Biochemist: What are we starting from?

Structural biologist: A two-helix minibinder of 82 residues, set against a gamma-glutamylcyclotransferase AIG2-like domain-containing protein from Balneolaceae. Every structure and every effect on binding here is predicted by a model, not measured.

Biochemist: The target sequence is: MNDRYIVVYGLLKSMYDNEAAVFVRKHCRLVGEATFPGYLYDLENYPGVIYDEDSPFTVFGELFQITGDRVALTSFLDEFENVGPRFEHPNEYRKEVIPVTVGDKIYEASCYLYNRNPDGLKLIESGRYENIHGTRK

The starting binder is: SKAVARFRSFLKFMLRKLINFRRWIKSELKENPGEETLEKKEEEAESFLAFLISFFLFAVEDFFEQLEEEEEEEEEEEEEEQ

This is the structural model for those sequences.
């Protein structure tokens, strides 16, 4: 039951056609638009999020239920997000389980949260990342 | 073609991952030479190779699926032109 959901808020959303987003959709079923309290930052070509239950801002993402090979998906996403001991420390993202809302239900979902100091980053107050031309470096 | 562009972008991503992995291995062996370090790096290399193979096979399948869809779209356009 645990770790059967992921929430994405950036370049992995269903509006994107990069190979990573396609890989997610082939291993998951889209449940719906997810919301959670936090801060969405513009990192120029891709976003980052901080979860904070006391935030006045709402982040809008997408909740996916894993239907395919969970180990393959997890390994791919960790590599895509550069999470692990072989990447520069602090890692730019860390994987955590957070509560997110879809409709009237709350789900526990894995999320790649921004893991560095956000000082000076541009806040996207709308909570929606919609940069169609963004790519992850 | 859209299929070709997407596959090229994938290849750039994979190349970048390979370069960064080789750089990391060299750095770790230089900083911590020894048999224990070598064994740990062999395990990391096996895991990284499995990632490369799995993702490459996925991308090749996706490339041919996209190419087939583009051929179907071209055939439909030709029929509509009369």
């Amino acid at each position: 039951m645990n770790d059967r959901y992921i929430v994405v808020y950036g370049l992995l959303k269903s509006m994107y056609d990069n190979e990573a987003a396609v890989f997610v959709r082939k291993h998951c079923r889209l449940v719906g638009e997810a919301t959670f309290p936090g801060y969405l930052y513009d990192l120029e070509n891709y976003p980052g999020v901080i979860y904070d239950e006391d935030s006045p801002f709402t982040v809008f993402g997408e909740l996916f239920q894993i239907t395919g090979d969970r180990v393959a998906l997890t390994s791919f996403l960790d590599e895509f997000e550069n999470v692990g001991p072989r990447f520069e420390h602090p890692n730019e993202y860390r994987k955590e389980v957070i509560p997110v809302t879809v409709g009237d239900k709350i789900y526990e979902a894995s999320c790649y949260l921004y893991n560095r100091n956000p000082d000076g980053l541009k806040l996207i107050e709308s909570g929606r990342y919609e940069n169609i031309h963004g790519t992850r470096k | 073609s859209k299929a070709v562009a997407r596959f090229r972008s994938f290849l750039k991503f994979m190349l970048r991952k390979l370069i960064n992995f080789r750089r990391w291995i060299k750095s770790e062996l230089k900083e911590n030479p020894g048999e224990e370090t070598l064994e740990k790096k062999e395990e990391e290399a096996e895991s990284f190779l499995a990632f490369l193979i799995s993702f490459f096979l996925f991308a090749v399948e996706d490339f041919f699926e996209q190419l087939e869809e583009e051929e179907e779209e071209e055939e439909e356009e030709e029929e509509e032109e009369q």

How does it sit?

Structural biologist: On the binder's first helix, Arg6 and Phe10 lie against target Glu19, Phe13 meets Phe80, Lys17 hydrogen-bonds to Glu79 and Asn82, and Phe21 and Trp24 rest on Arg86. On its second, Phe48, Phe51, Phe55 and Phe58 run along the target's Arg86, Glu79, Phe76 and Phe23, while Asp62 and Glu65 pair with target Lys26.

Biochemist: The first round makes Phe10Lys, Trp24Tyr and Phe58Tyr. Phe10 touches target Glu19, Trp24 touches Arg86, and Phe58 meets Phe23 and Lys26. What happens?

Structural biologist: Computed binding goes down, and the model cannot place the variant reliably. Lost nonpolar surface may matter, but the three effects are inseparable. The starting design remains the parent sequence, our best so far.

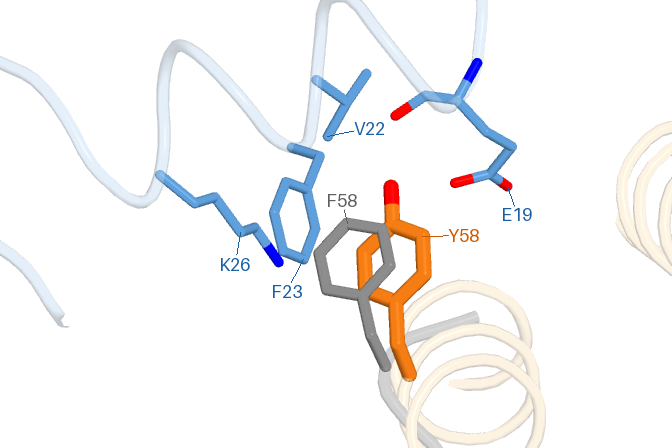
Phe58Tyr overlaid on the parent's pose near Glu19, Val22, Phe23 and Lys26, with the old side chain gray, the new one orange and target residues blue. In every panel, a dashed line is a polar contact in that particular model; the text follows the consensus of the predictions, so the two can differ.

Biochemist: And Asp62Leu? The aspartate forms a salt bridge with target Lys26 and sits near Glu19.

Structural biologist: That is a far better predicted binder and becomes the parent sequence. Leu62 packs against the target's Glu19 and Val22. Elsewhere, binder Glu44 gains a salt bridge to Arg86, while Glu65 loses its own to Lys26. Trading repulsion between two acids for nonpolar contact probably outweighs the lost pairings.

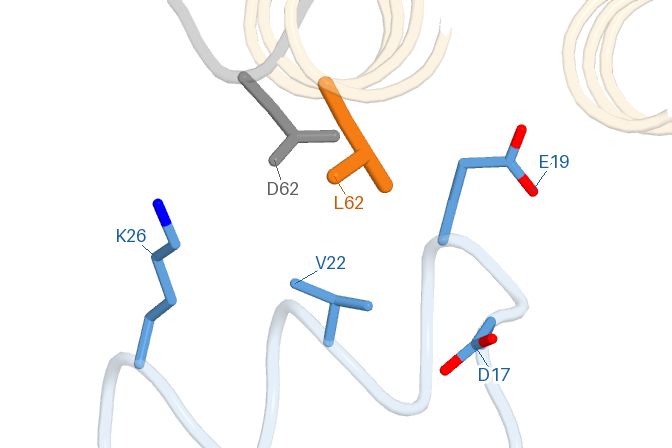
Asp62Leu with target Asp17, Glu19, Val22 and Lys26.

Biochemist: What about Arg6Gln, where the arginine lies along target Asp17 and Glu19?

Structural biologist: The calculation disfavors it, so Arg6 stays. Gln6 hydrogen-bonds to the Asp17 backbone, but binder Leu62 slips off Glu19. A positive side chain may suit this acidic patch better than a neutral one.

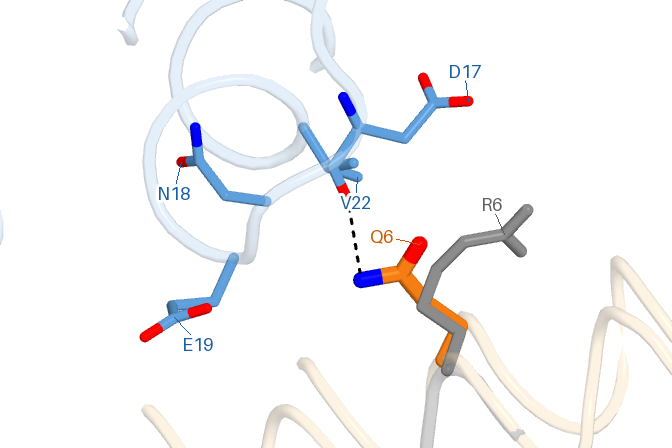
Arg6Gln near target Asp17, Asn18, Glu19 and Val22, with the parent overlaid on the new pose.

Biochemist: Next come Phe13Gln, Phe21Gln and Phe55Met. On the target, Phe13 contacts Phe80 and Lys137, Phe21 contacts Arg86, and Phe55 covers Glu19, Ala20 and Phe76.

Structural biologist: By the model, this variant is much less likely to bind, and its position is uncertain. Removing three rings at once plausibly strips away too much packing surface. None of the substitutions is kept.

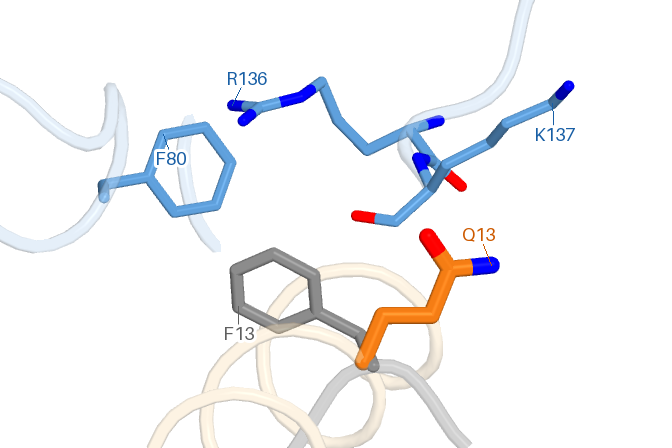
Phe13Gln overlaid on the parent's pose by target Phe80, Arg136 and Lys137.

Biochemist: How do Arg16Met and Trp24Glu fare? Arg16 only grazes target Lys137, and Trp24 rests on Arg86.

Structural biologist: Computed binding drops sharply, with no dependable pose, and both are discarded. Glutamate could in principle pair with arginine, but it lacks tryptophan's broad face. That may be the cost, though Arg16Met could contribute.

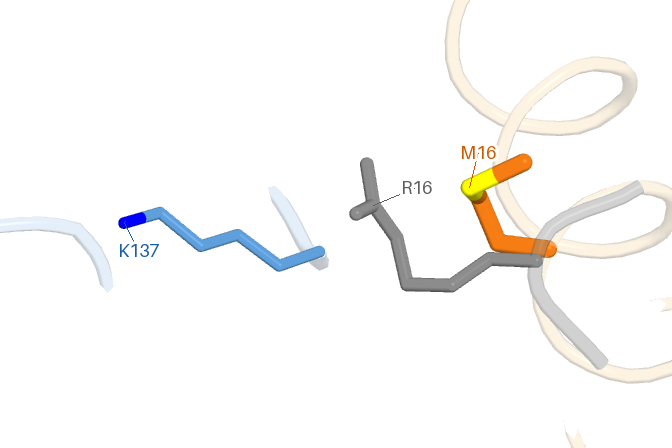
Arg16Met overlaid on the parent's pose beside target Lys137.

Biochemist: Then Glu28Gln with Phe58Ile? Glu28 has no regular partner, while Phe58 touches the target's Val22, Phe23 and Lys26.

Structural biologist: The calculation strongly favors the pair, giving a new parent sequence. Ile58 keeps those neighbors and adds Glu19. Binder Lys17 gains a salt bridge to Glu79, and Phe51 reaches Phe80. The smaller, branched side chain may let the helices settle closer. Gln28 still has no steady contact, but an indirect role cannot be excluded.

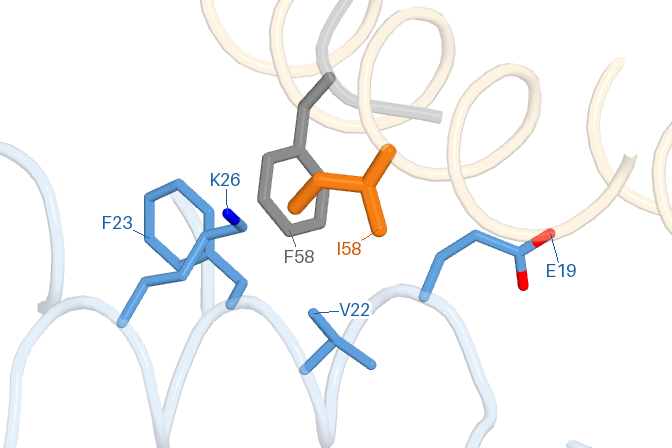
Phe58Ile with target Glu19, Val22, Phe23 and Lys26.

Biochemist: What does Phe21Tyr do to the ring lying on target Arg86?

Structural biologist: Computed binding is essentially unchanged, and Phe21 is retained. Tyrosine rests on Arg86 too, so its hydroxyl seems to add little.

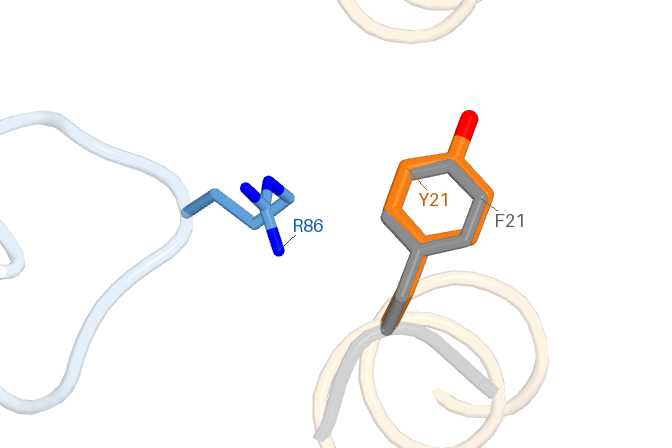
Phe21Tyr beside target Arg86.

Biochemist: And Phe10Ser? In this parent sequence, Phe10 just brushes target Glu19.

Structural biologist: It is a much poorer predicted binder, without a trustworthy placement, so it is set aside. So light a contact does not explain so large a loss.

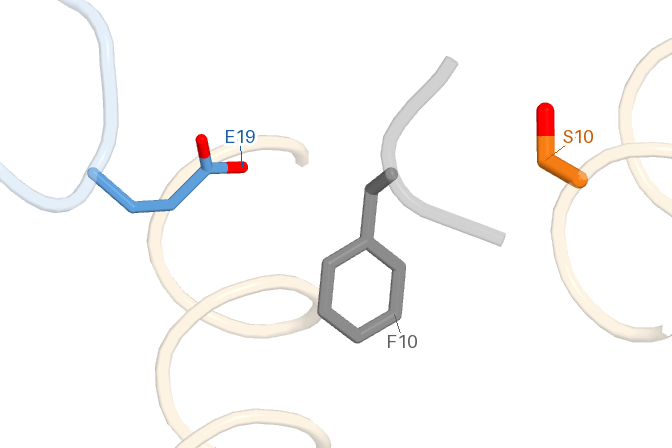
Phe10Ser overlaid on the parent's pose near target Glu19.

Biochemist: What of Leu62Asn, replacing the leucine against target Glu19 and Val22?

Structural biologist: The model finds it far less likely to bind, and leucine stays. Asn62 hydrogen-bonds to the backbone of target Asp17 instead of packing, and binder Ile58 loses Lys26. Since asparagine is uncharged too, leucine's advantage probably involves its nonpolar bulk as well as removal of the acid.

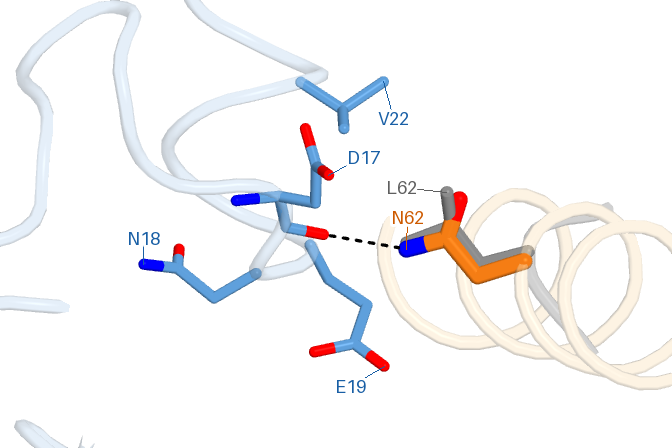
Leu62Asn with target Asp17, Asn18, Glu19 and Val22.

Biochemist: Now Phe55Asp. That ring sits among the target's Glu19, Phe76 and Phe80.

Structural biologist: Computed binding falls steeply, no pose is convincing, and Phe55 remains. Aspartate would put a charge against two aromatic rings and beside another acid, which is probably costly on both grounds.

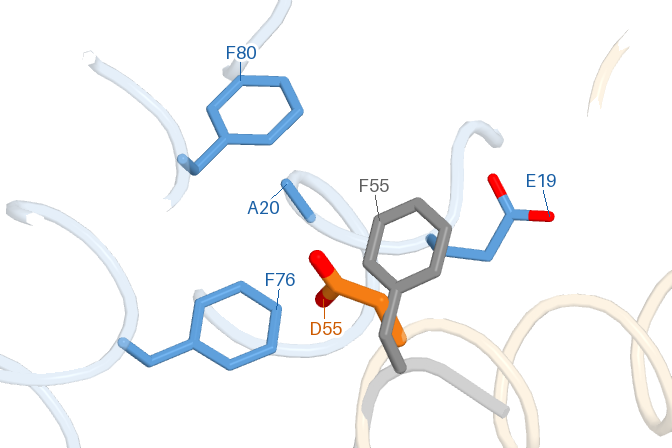
Phe55Asp overlaid on the parent's pose among target Glu19, Ala20, Phe76 and Phe80.

Biochemist: The next round combines Phe10Ser, Asn20His and Glu71Ala. Phe10 skims target Glu19, and the other two make no lasting contact.

Structural biologist: This one is more likely to bind, by the model, and all three enter the parent sequence. Ser10 hydrogen-bonds to Glu19, His20 packs against the target's Arg86 and Phe87, and Ala71 stays out of contact. Phe10Ser alone is strongly disfavored, so its effect depends on its companions. His20's hold on that loop is a plausible reason, but it is not separated from Glu71Ala.

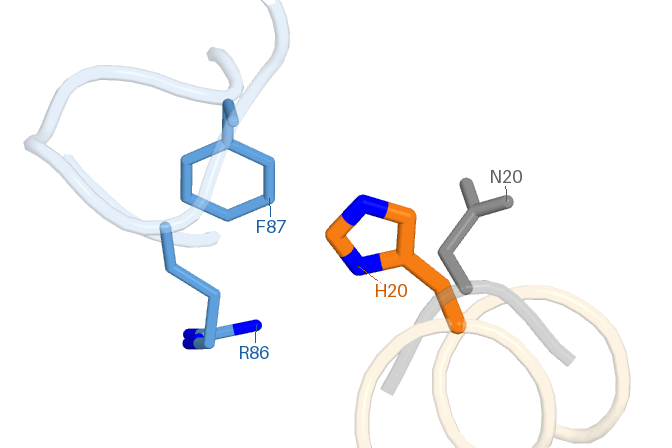
Asn20His with target Arg86 and Phe87.

Biochemist: How about Phe51Tyr and Ala59Tyr? Phe51 contacts target Phe76, Glu79 and Phe80, and Ala59 contacts Glu19.

Structural biologist: They are heavily disfavored by the calculation, which finds no reliable arrangement, and neither is adopted. A buried hydroxyl at 51 or crowding at 59 could be responsible.

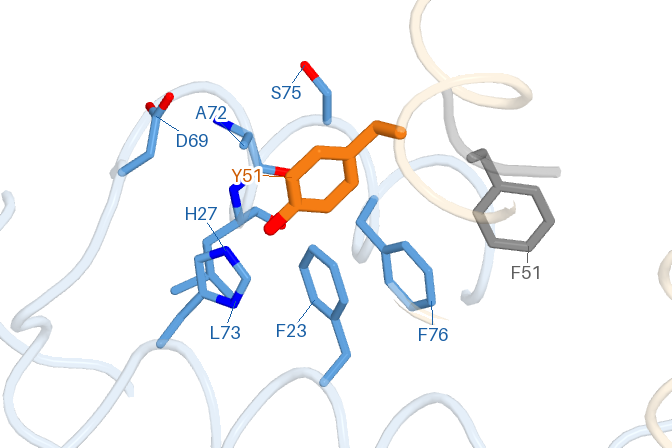
Phe51Tyr overlaid on the parent's pose, with target residues including Phe23, Ser75 and Phe76.

Biochemist: And Lys17His with Phe51Pro? Lys17 bonds to target Asn82 and to both backbone and side chain of Glu79. Phe51 still lies on Phe76, Glu79 and Phe80.

Structural biologist: The result is a far poorer predicted binder with an unresolved pose, so the parent sequence stands. Histidine lacks lysine's reach and dependable charge, while proline removes a ring and tends to break helices. Either might suffice.

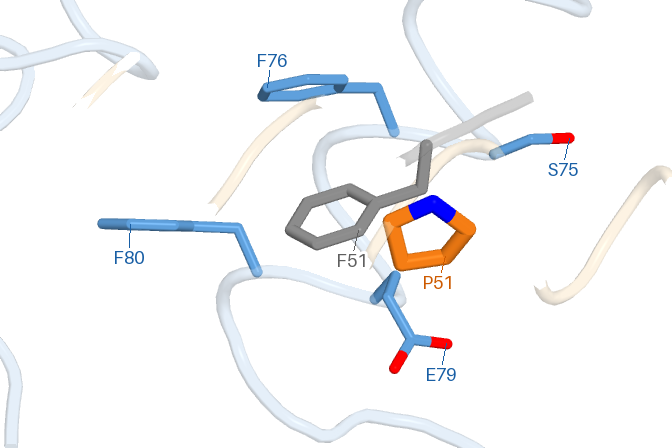
Phe51Pro overlaid on the parent's pose near target Ser75, Phe76, Glu79 and Phe80.

Biochemist: What about Phe21Tyr, Glu44Leu and Phe48Tyr? Phe21 leans on target Arg86, Glu44 forms a salt bridge with it, and Phe48 touches Glu79.

Structural biologist: Computed binding goes down a long way, the placement is uncertain, and the set is dropped. Phe21Tyr alone is neutral in an earlier parent sequence, so suspicion falls on the lost salt bridge or the hydroxyl at 48.

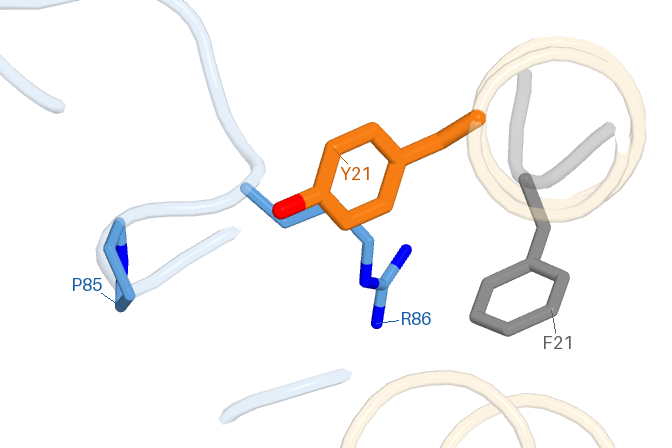
Phe21Tyr overlaid on the parent's pose by target Pro85 and Arg86.

Biochemist: Next are Lys17Tyr, Phe55Trp and Leu62Val. On the target, Lys17 holds Glu79 and Asn82, Phe55 meets Glu19, Phe76 and Phe80, and Leu62 covers Glu19 and Val22.

Structural biologist: Binding is much less likely, by the model, and nothing carries forward. Trp55 keeps the old neighbors and adds Arg136, but Tyr17 moves to Phe80, packing there and bonding to its backbone, and Val62 scarcely reaches Val22. Losing lysine's polar network and leucine's reach may outweigh anything the larger ring offers.

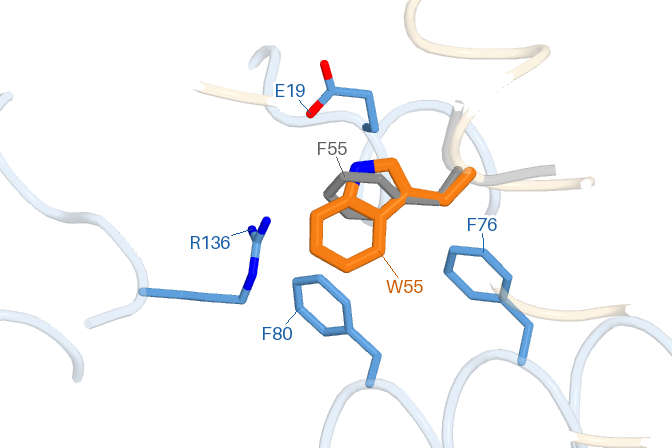
Phe55Trp with target Glu19, Phe76, Phe80 and Arg136.

Biochemist: And Ser10Phe, His20Tyr and Glu61Lys? Ser10 bonds to target Glu19, His20 lies on Arg86 and Phe87, and Glu61 pairs with Lys26.

Structural biologist: The calculation strongly disfavors them, so they are left out. The binder shifts, and none of the new side chains holds a steady contact. Lys61 would bring a like charge toward Lys26, which may contribute, but the other two positions lose their partners as well.

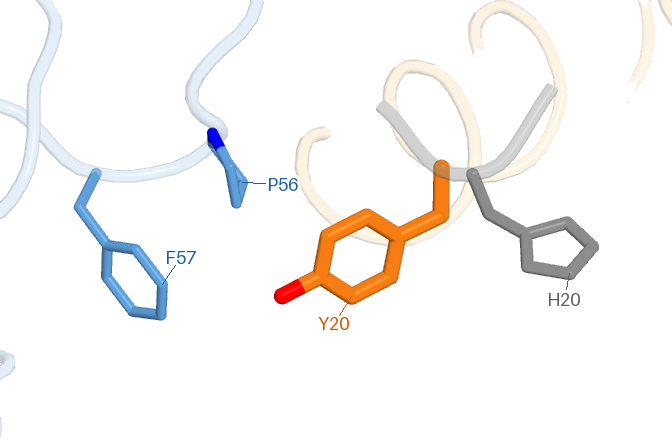
His20Tyr with target Pro56 and Phe57, the parent overlaid on the new pose.

Biochemist: What follows from Ser47Asp and Phe55Tyr? Ser47 grazes target Ser75, and Phe55 sits against Glu19, Phe76 and Phe80.

Structural biologist: The variant is about as likely to bind, by the model, and the parent sequence is kept. Tyr55 preserves the packing and adds a hydrogen bond to Glu19. Asp47 still only grazes Ser75, while binder Glu44 comes near the like-charged Glu79. The effects may be small or may cancel.

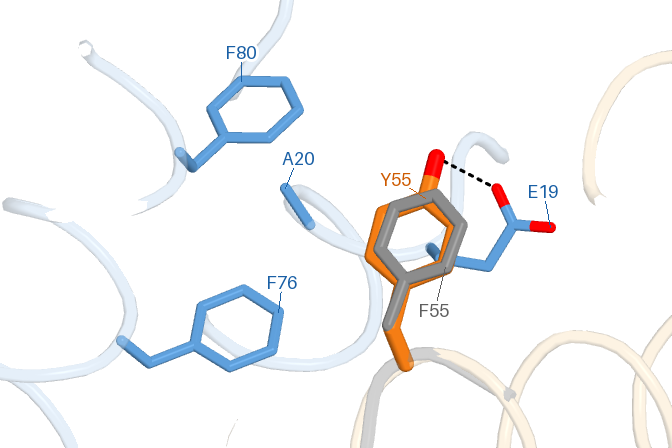
Phe55Tyr with target Glu19, Ala20, Phe76 and Phe80.

Biochemist: Then Phe21Ala and Leu62Tyr? Phe21 rests on target Arg86, and Leu62 on Glu19 and Val22.

Structural biologist: That is a poorer predicted binder and is not retained. Ala21 hardly reaches Arg86, binder Glu44 loses its salt bridge there, and Tyr62 lies against target Asp17 instead. Alanine may be too small for its site and tyrosine too bulky for its own.

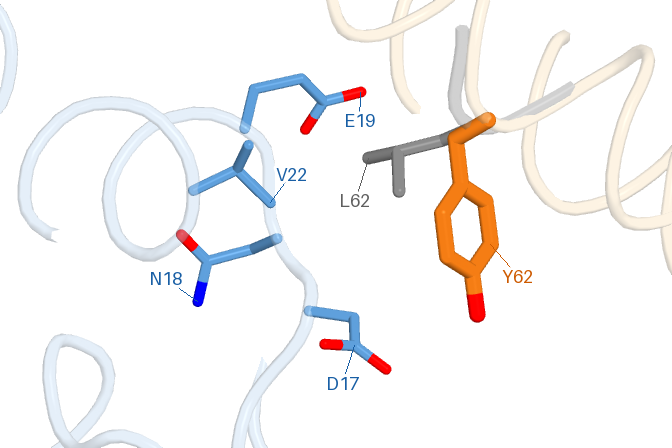
Leu62Tyr with target Asp17, Asn18, Glu19 and Val22.

Biochemist: Which design comes out best?

Structural biologist: The one carrying Phe10Ser, Asn20His, Glu28Gln, Phe58Ile, Asp62Leu and Glu71Ala. It is a far better predicted binder than the start, with a confidently modelled interface.

Its sequence is: SKAVARFRSSLKFMLRKLIHFRRWIKSQLKENPGEETLEKKEEEAESFLAFLISFFLIAVELFFEQLEEEAEEEEEEEEEEQ

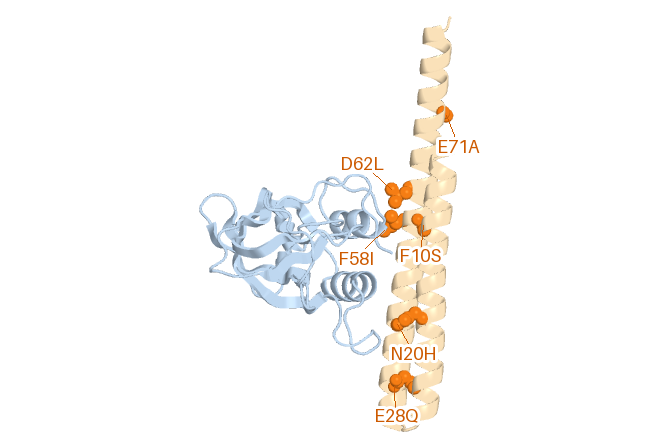
The final complex, with the target pale blue, the binder pale orange and side chains that differ from the start as orange spheres.

Biochemist: So what does this target want?

Structural biologist: The predictions favor a nonpolar core. Binder Phe13, Phe51 and Phe55 cover the target's Phe76 and Phe80 patch, with tyrosine apparently tolerated at 55. Medium aliphatic side chains, Ile58 and Leu62, suit the surface around target Glu19 and Val22. The clearest single-substitution evidence is for keeping 55 and 62 hydrophobic.

Around that core, the favored design matches charges: binder Lys17 to target Glu79, Glu44 to Arg86 and Glu61 to Lys26, with Arg6 preferred over glutamine in an earlier parent sequence. Rings at binder positions 20, 21 and 24 lie against target Arg86. Most of these assignments are tentative, because they rest on combined substitutions.

The predictions argue against acids near target Glu19, a small polar residue at 62, and removing several interface rings together. They also warn against serine at 10 on its own, since it is favored only alongside His20 and Ala71.